Researcher: This site on an arsenate reductase family protein from Myxococcia mixes charged helix side chains, small nonpolar patches and exposed backbone. How can an antibody Fv cover it without leaving polar groups unpaired?

The target sequence is MTVTLYQYPKCSTCRKAANWLEQQGIAYTSVHLVEATPEAPVLQDLWSRSGLPLKKLFNTAGQSYRAGNWKDRLASTSDDDALASLASDGMLIKRPLLDVGNTVLVGFREDAYRDALTS

The starting Fv is VH: EVQLVESGGGLVQPGGSLRLSCAASGFTFSSNYIHWVRQAPGKGLEWVAYINLSWGSTSYADSVKGRFTISADTSKNTAYLQMNSLRAEDTAVYYCARDGEYYIGGVLITSLMTFAYWGQGTLVTVSS VL: DIQMTQSPSSLSASVGDRVTITCRASQSIYNSLAWYQQKPGKAPKLLIYSASNLQSGVPSRFSGSRSGTDFTLTISSLQPEDFATYYCQQNRRISGTFGQGTKVEIK

Predicted starting complex, target first:
Amino acid sequence: MTVTLYQYPKCSTCRKAANWLEQQGIAYTSVHLVEATPEAPVLQDLWSRSGLPLKKLFNTAGQSYRAGNWKDRLASTSDDDALASLASDGMLIKRPLLDVGNTVLVGFREDAYRDALTS
Amino acid sequence: EVQLVESGGGLVQPGGSLRLSCAASGFTFSSNYIHWVRQAPGKGLEWVAYINLSWGSTSYADSVKGRFTISADTSKNTAYLQMNSLRAEDTAVYYCARDGEYYIGGVLITSLMTFAYWGQGTLVTVSS
Amino acid sequence: DIQMTQSPSSLSASVGDRVTITCRASQSIYNSLAWYQQKPGKAPKLLIYSASNLQSGVPSRFSGSRSGTDFTLTISSLQPEDFATYYCQQNRRISGTFGQGTKVEIK
Repeated sequence: MTVTLYQYPKCSTCRKAANWLEQQGIAYTSVHLVEATPEAPVLQDLWSRSGLPLKKLFNTAGQSYRAGNWKDRLASTSDDDALASLASDGMLIKRPLLDVGNTVLVGFREDAYRDALTS
Repeated sequence: EVQLVESGGGLVQPGGSLRLSCAASGFTFSSNYIHWVRQAPGKGLEWVAYINLSWGSTSYADSVKGRFTISADTSKNTAYLQMNSLRAEDTAVYYCARDGEYYIGGVLITSLMTFAYWGQGTLVTVSS
Repeated sequence: DIQMTQSPSSLSASVGDRVTITCRASQSIYNSLAWYQQKPGKAPKLLIYSASNLQSGVPSRFSGSRSGTDFTLTISSLQPEDFATYYCQQNRRISGTFGQGTKVEIK
């Protein structure tokens, strides 16, 4: 299975994830979340394989989240509309995302990465 | 058009040093990985090192670790390979290479260690 | 580290022949395999990435396939310009290990 890191430059957590993968010798593929923001069907697939509530795919610490008032809106927003909003603004997407085939990890936790990538 | 042009190869004695250059054009240099891959005469290919130009991280093959240093000057769109303590087995054509980019389902994917672009190579000969 | 065993080491074939080159990985690399063509005095040229995807500008007579840790490059109808050495490369790990190469000679 291909190891794909969805990331944004200048994100310190993304840099930690990339550095960890490189230190493990893993030749991952990369997607730039802002310059190459995934379309809604791709985000839906990533979300479903994460096993998490959709709100976990939102970058709640980001300015796009605050400016869009997503703290209040998300509970009354349909999944389709929320996914469309994530696809329209890559800064709104929680990062990094690690796709290891059967599973998608949200955020960087070294123990979770190790467990997912241990063969 | 992506172009990579190596220079700096030549004849050097064992224990000596040499610096190779890779001048890049036709793409955004600072958001890519640049690799060196070498090929001894009549032999196969061996990856040597990379530099991640986004964050400056580097990686080296075990055969060169501690002797070779990869670096870059982004203002000149140029990567360098400083080769120290050279040995006869370092004799090779040295290629500069870049990873490929691919669109899959509207998503741009960069595939590390998949060398879509190569320079012409520069020959390094380590001999007494 | 991951070793790539490529076979045959050389072969001779006629124009129009179907040519098959194989590469075996010493452990699972999933689809993380590339094929390169190299002509004498030239840099390698990427033909196939991710085991079966054809690089832009590469003729459709080239194809790649995978069965477990066994990978195959096929040239469906050999042309005179296909005289070259072919390399497989694993790119699951940063070592990026290449096979030893297969020299294809045109009769």

Modeller: Every structure and effect on binding here is a computational prediction, not a measurement. Numbering runs sequentially along each chain. HC and LC mark the binder's heavy and light chains, and unmarked residues are the target's. Each step is compared with the parent sequence, the best design so far.

Researcher: Does HC Leu108Ile + LC Ile94Val disrupt association?

Modeller: Yes, predicted association is severely disrupted, with no reliable pose. LC Ile94, in CDR3, rests against Glu22 and the Gly25–Ala27 loop and hydrogen-bonds backbone to backbone with Gly25, while HC Leu108 only grazes the target. Valine may underfill that loop, though either mutation could be responsible.

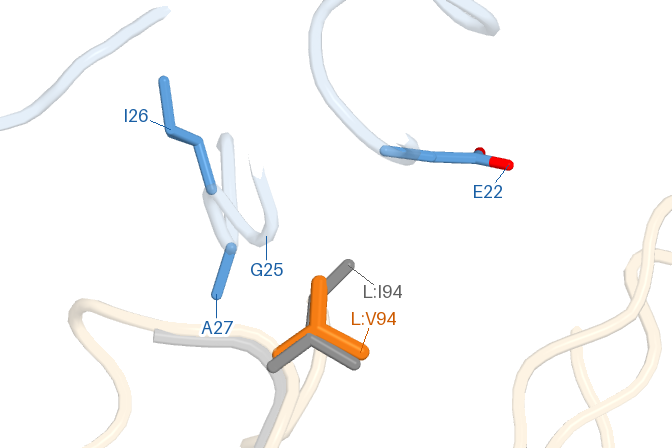
LC Ile94Val overlaid on the parent pose near Glu22 and Gly25–Ala27, with the old side chain gray, the new orange and target residues blue. Here and below, any dashes link polar atoms that lie close in one sampled model; the text counts only contacts that most of the models share.

Researcher: Is HC Thr110Leu + LC Ile94Thr a gain-of-binding variant?

Modeller: No, it is predicted to lose binding badly, and no dependable pose emerges. HC Thr110, in CDR3, pairs its backbone with Ser30 on a strand. Leucine may suit that extended shape less well, or threonine may be too small and polar to replace LC Ile94.

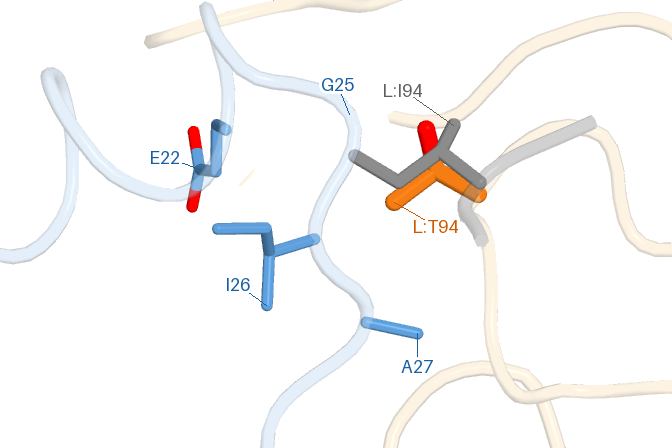
LC Ile94Thr beside Glu22 and Gly25–Ala27.

Researcher: Would HC Trp55Phe + HC Leu112Ala give a stronger or weaker binder?

Modeller: Much weaker, by prediction, with the pose uncertain. HC Trp55, in CDR2, lies against Gln7, Arg15 and Ala18, and HC Leu112 covers Ala27 and Tyr28. Both mutations shrink nonpolar contact surfaces, and this step cannot separate them.

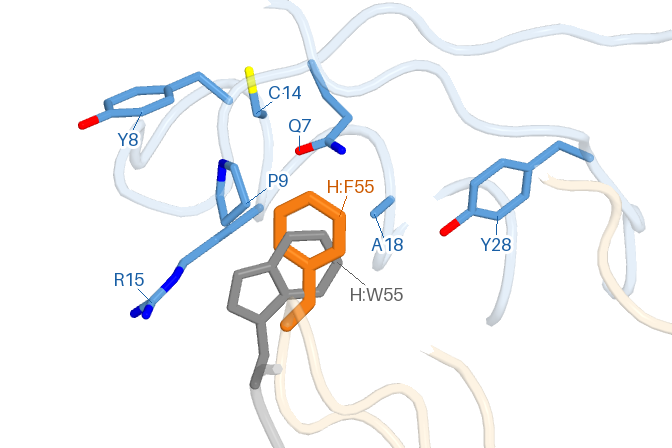
HC Trp55Phe near Gln7, Arg15 and Ala18.

Researcher: Does HC Val107Ser + HC Leu108Gly improve affinity?

Modeller: No, predicted affinity is steady. HC Ser107 gives up valine's packing against Val31, Pro38 and Val42. However, HC Gly108 gains a backbone hydrogen bond with His32, HC Ser111 bonds to Thr29, and HC Leu112 pairs with the Tyr28 backbone. These bonds may offset the lost packing.

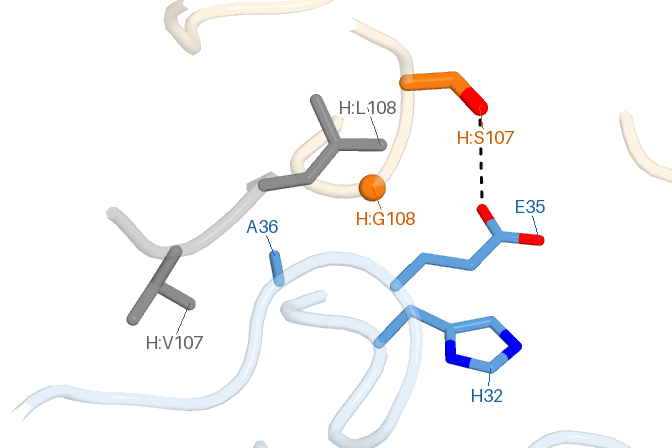
HC Val107Ser + HC Leu108Gly near His32, Glu35 and Ala36, with the parent overlaid on the new pose.

Researcher: Categorise LC Arg93Lys + LC Ile94Leu: affinity-enhancing, affinity-reducing or affinity-neutral.

Modeller: Strongly affinity-reducing in the prediction, with no trustworthy pose. LC Arg93 hydrogen-bonds to the Gln24 backbone and leans on Gly25. Lysine keeps the charge without the flat guanidinium, and leucine moves the branch point of LC Ile94. Shape probably matters here, at one position or both.

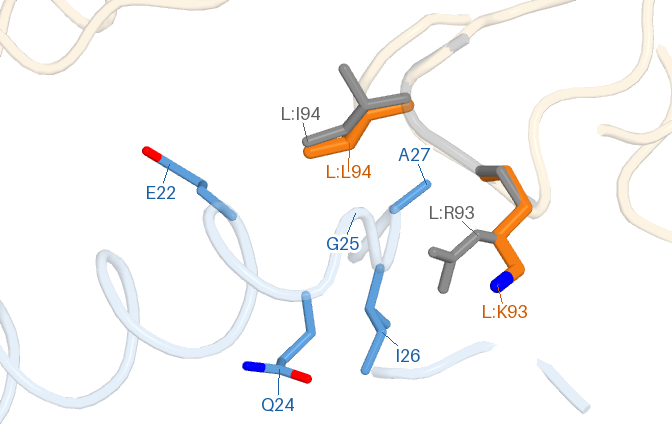
LC Arg93Lys + LC Ile94Leu beside Glu22 and Gln24–Ala27.

Researcher: Does HC Ser57Thr + LC Arg92Asn disrupt association?

Modeller: No, predicted association is promoted, and this becomes the parent sequence. LC Asn92 keeps the backbone bond with Ala27 but drops arginine's bond to Met1. HC Thr57 only brushes Glu22, which serine hydrogen-bonded, while HC Trp55 gains a bond to the Pro9 backbone. These mixed changes do not clearly explain the gain.

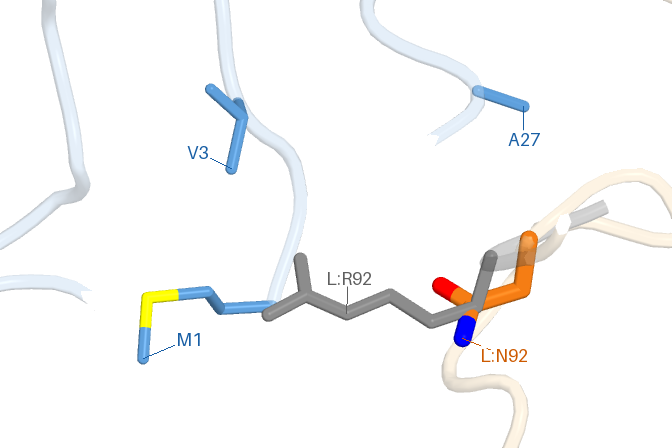
LC Arg92Asn near Met1, Val3 and Ala27.

Researcher: Should HC Tyr33Phe + HC Ser54Trp count as gaining binding?

Modeller: Yes, it is predicted to gain binding, and both mutations are carried forward. HC Ser54 hardly reaches Pro9, whereas tryptophan spreads over Gln7, Tyr8, Pro9 and His32. HC Phe33, in CDR1, still lies against Glu22 but loses the hydroxyl's bonds to Glu22 and Tyr28. HC Trp55 moves its hydrogen bond to Gln7 and leaves Ala18. The added packing may outweigh those losses.

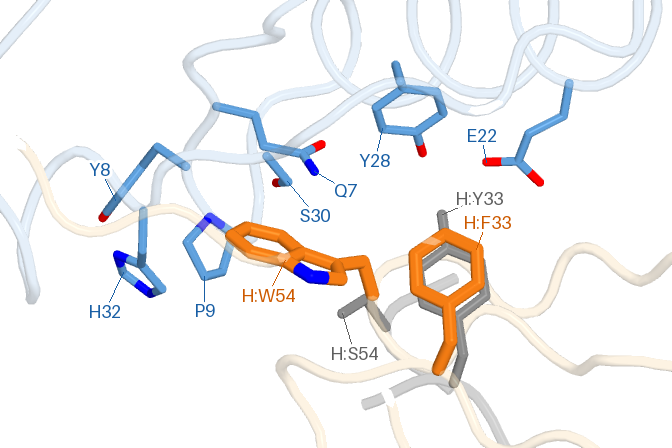
HC Tyr33Phe + HC Ser54Trp among Gln7–Pro9, Glu22, Tyr28 and His32.

Researcher: Is the binder stronger or weaker with HC Phe33Tyr + LC Asn92Lys?

Modeller: Predicted to be much weaker. HC Tyr33 recovers its bonds to Glu22 and Tyr28, and LC Lys92 retains the Ala27 backbone bond, so the contacts do not explain it. Both this step and the previous two fit a preference for phenylalanine at HC 33 or an uncharged residue at LC 92, but neither is isolated.

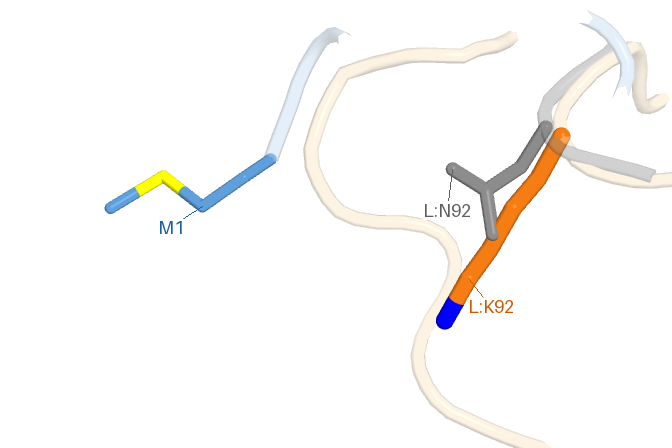
LC Asn92Lys near Met1.

Researcher: Is affinity improved by LC Tyr30Phe + LC Asn91Ile?

Modeller: No, computed affinity holds steady. LC Phe30, in CDR1, covers Met1 as tyrosine does, suggesting the hydroxyl is dispensable. LC Ile91, like asparagine, only skims Ala27. Contacts shift elsewhere, including HC Phe33 moving from Glu22 to Tyr28, without net benefit.

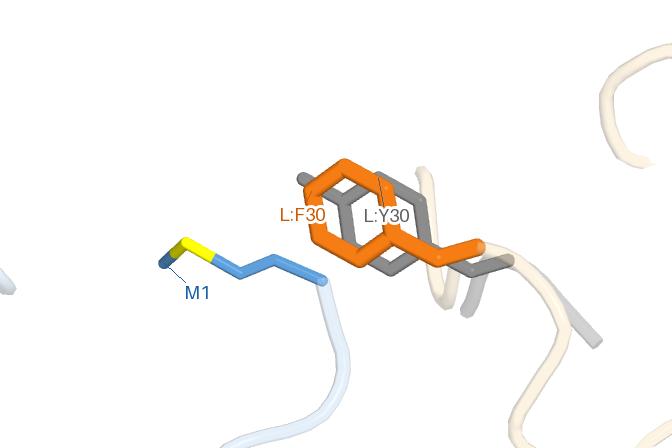
LC Tyr30Phe beside Met1.

Researcher: How would you categorise HC Trp54Ile + HC Ser111Ala?

Modeller: Affinity-enhancing, as modelled, so it becomes the parent sequence. HC Ile54 keeps only the Pro9 contact, but HC Trp55 trades its Gln7 hydrogen bond for packing and regains Ala18 and the Pro9 backbone bond. A smaller neighbour may let that ring settle better. HC Ala111, like serine, scarcely meets Thr29, though it could still contribute.

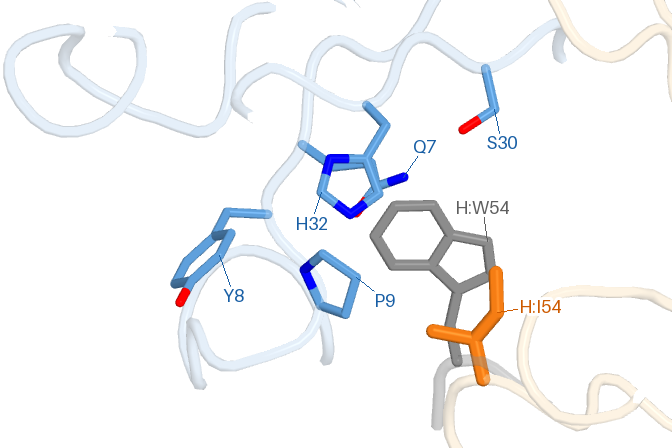
HC Trp54Ile near Gln7–Pro9, Ser30 and His32.

Researcher: Does HC Ser31Asp + HC Trp55Phe disrupt association?

Modeller: No, predicted association is unaffected. HC Phe55 cannot hydrogen-bond to Pro9, yet it still packs against Gln7, Pro9, Cys14, Arg15 and Ala18. Neither residue at HC 31 makes lasting contact.

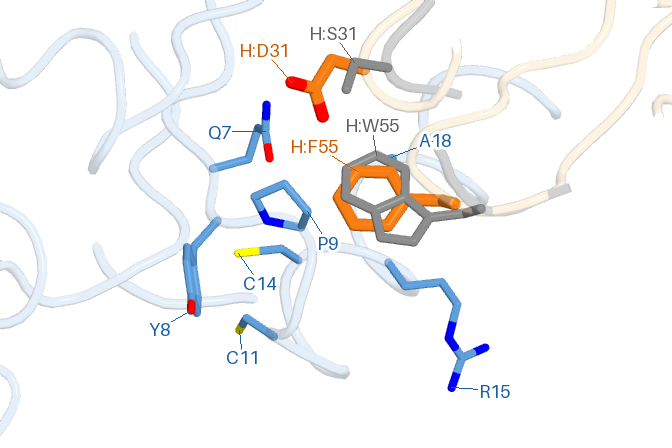
HC Ser31Asp + HC Trp55Phe, with Gln7, Pro9, Cys14, Arg15 and Ala18.

Researcher: Is HC Trp55Phe + HC Ile109Met a gain-of-binding variant?

Modeller: No, binding is predicted to be neutral. HC Phe55 again keeps the packing without the hydrogen bond. HC Met109 reaches Val31 as well as isoleucine's partner Thr29, with no net gain.

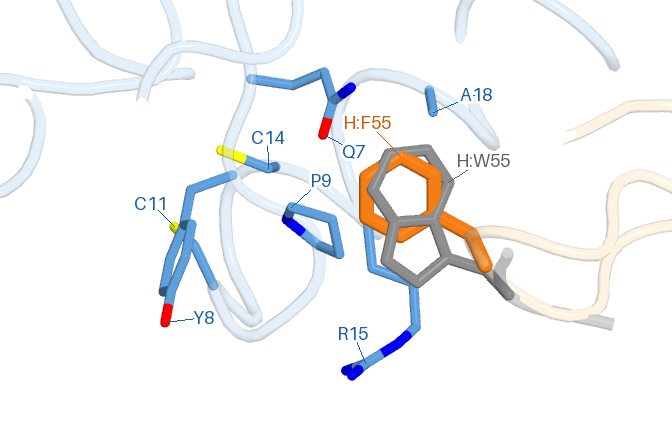
HC Trp55Phe near Pro9, Cys14, Arg15 and Ala18.

Researcher: Would you call HC Trp55Phe + HC Ile104Glu stronger or weaker?

Modeller: Neither; predicted binding is comparable. HC 104 stays clear of the target with either side chain, and HC Phe55 packs as before. Its repeated tolerance suggests that ring packing matters more than the indole hydrogen bond. It also casts suspicion on HC Leu112Ala in the earlier loss, although the parent sequence differs.

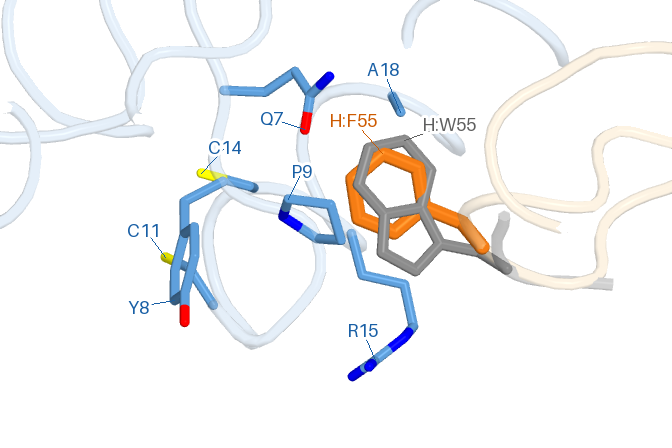
HC Trp55Phe among Gln7, Pro9, Arg15 and Ala18.

Researcher: Does HC Phe33Leu + HC Tyr50Asp improve affinity?

Modeller: No, predicted affinity drops sharply, leaving no credible pose. Both rings flank Glu22 on its helix, and HC Tyr50 also hydrogen-bonds to it. Aspartate probably repels that carboxylate, while both mutations remove aromatic cover.

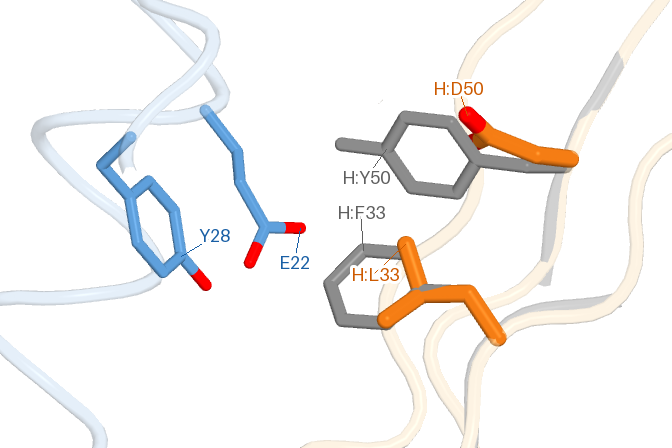
HC Phe33Leu + HC Tyr50Asp overlaid on the parent pose near Glu22 and Tyr28.

Researcher: Categorise HC Tyr50Phe + HC Leu112Tyr.

Modeller: Affinity-reducing, according to the prediction. HC Phe50 still touches Glu22 but cannot hydrogen-bond to it, and HC Phe33 loses its contact there. HC Tyr112 exchanges Ala27 packing for Ser30 and gains a backbone bond with Tyr28. Poorer support for Glu22 is a plausible cause, as is the added bulk.

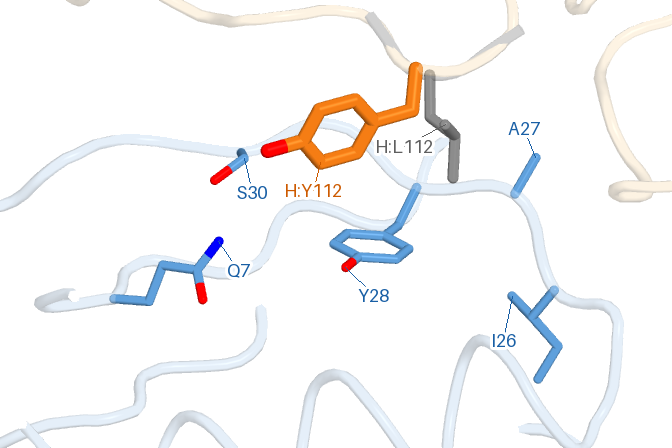
HC Leu112Tyr near Ala27, Tyr28 and Ser30.

Researcher: Does LC Asn91Leu + LC Arg93Val disrupt association?

Modeller: Yes, predicted association is heavily disrupted. LC Val93 cannot make arginine's hydrogen bonds to the Gln24 and Gly25 backbone, and only grazes the loop. LC Leu91 stays peripheral, like the tolerated isoleucine, so losing arginine is the likelier cause.

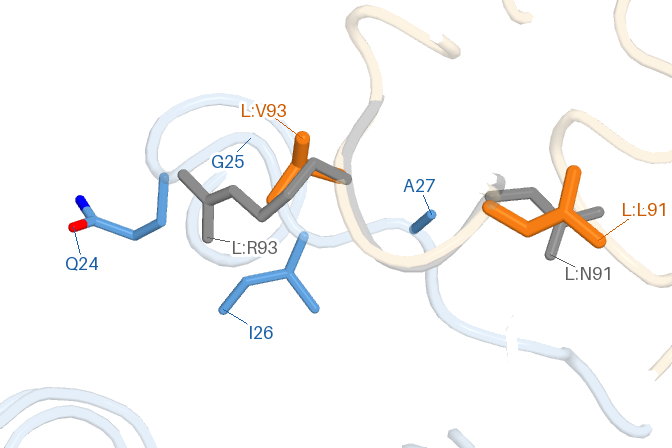
LC Asn91Leu + LC Arg93Val beside Gln24–Ala27.

Researcher: Which design is best overall?

Modeller: The one carrying HC Tyr33Phe + HC Ser54Ile + HC Ser57Thr + HC Ser111Ala + LC Arg92Asn. It is predicted to bind far better than the start, with a confidently modelled interface.

Its sequence is VH: EVQLVESGGGLVQPGGSLRLSCAASGFTFSSNFIHWVRQAPGKGLEWVAYINLIWGTTSYADSVKGRFTISADTSKNTAYLQMNSLRAEDTAVYYCARDGEYYIGGVLITALMTFAYWGQGTLVTVSS VL: DIQMTQSPSSLSASVGDRVTITCRASQSIYNSLAWYQQKPGKAPKLLIYSASNLQSGVPSRFSGSRSGTDFTLTISSLQPEDFATYYCQQNNRISGTFGQGTKVEIK

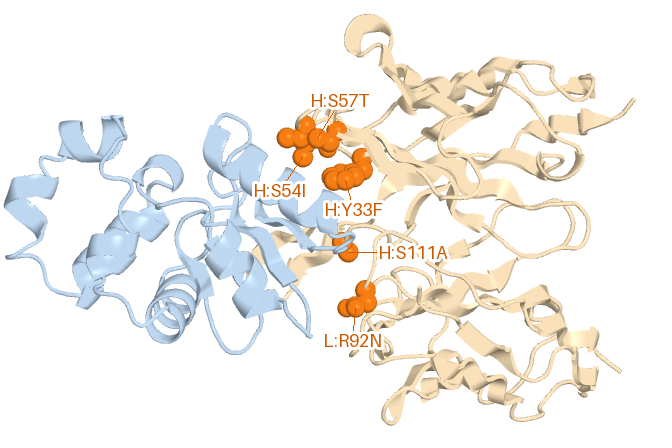
The final complex, with the target pale blue, the binder pale orange and side chains that differ from the start as orange spheres.

Researcher: What does this target want from a binder?

Modeller: The predictions favor surrounding Glu22 with rings and hydrogen-bond donors: HC Phe33 packs against it, while HC Tyr50, HC Asn52 and HC Thr57 all bond to it in the final model. They favor an aromatic at HC 55 between Pro9 and the helix, with compact, nonpolar HC Ile54 alongside.

Along Gln24–Ser30, they favor backbone pairing through LC Asn92, LC Ile94 and HC Thr110, arginine's donors at LC 93, and snug aliphatic packing from LC Ile94 and HC Leu112. HC 31, HC 104, HC 107–109 and LC 30 appear more forgiving.

Because the mutations come in pairs, individual preferences remain inferences. The predictions argue against placing an acid or removing rings beside Glu22, shrinking HC Leu112, putting lysine at LC 92, or replacing LC Arg93 and LC Ile94, even with close chemical relatives.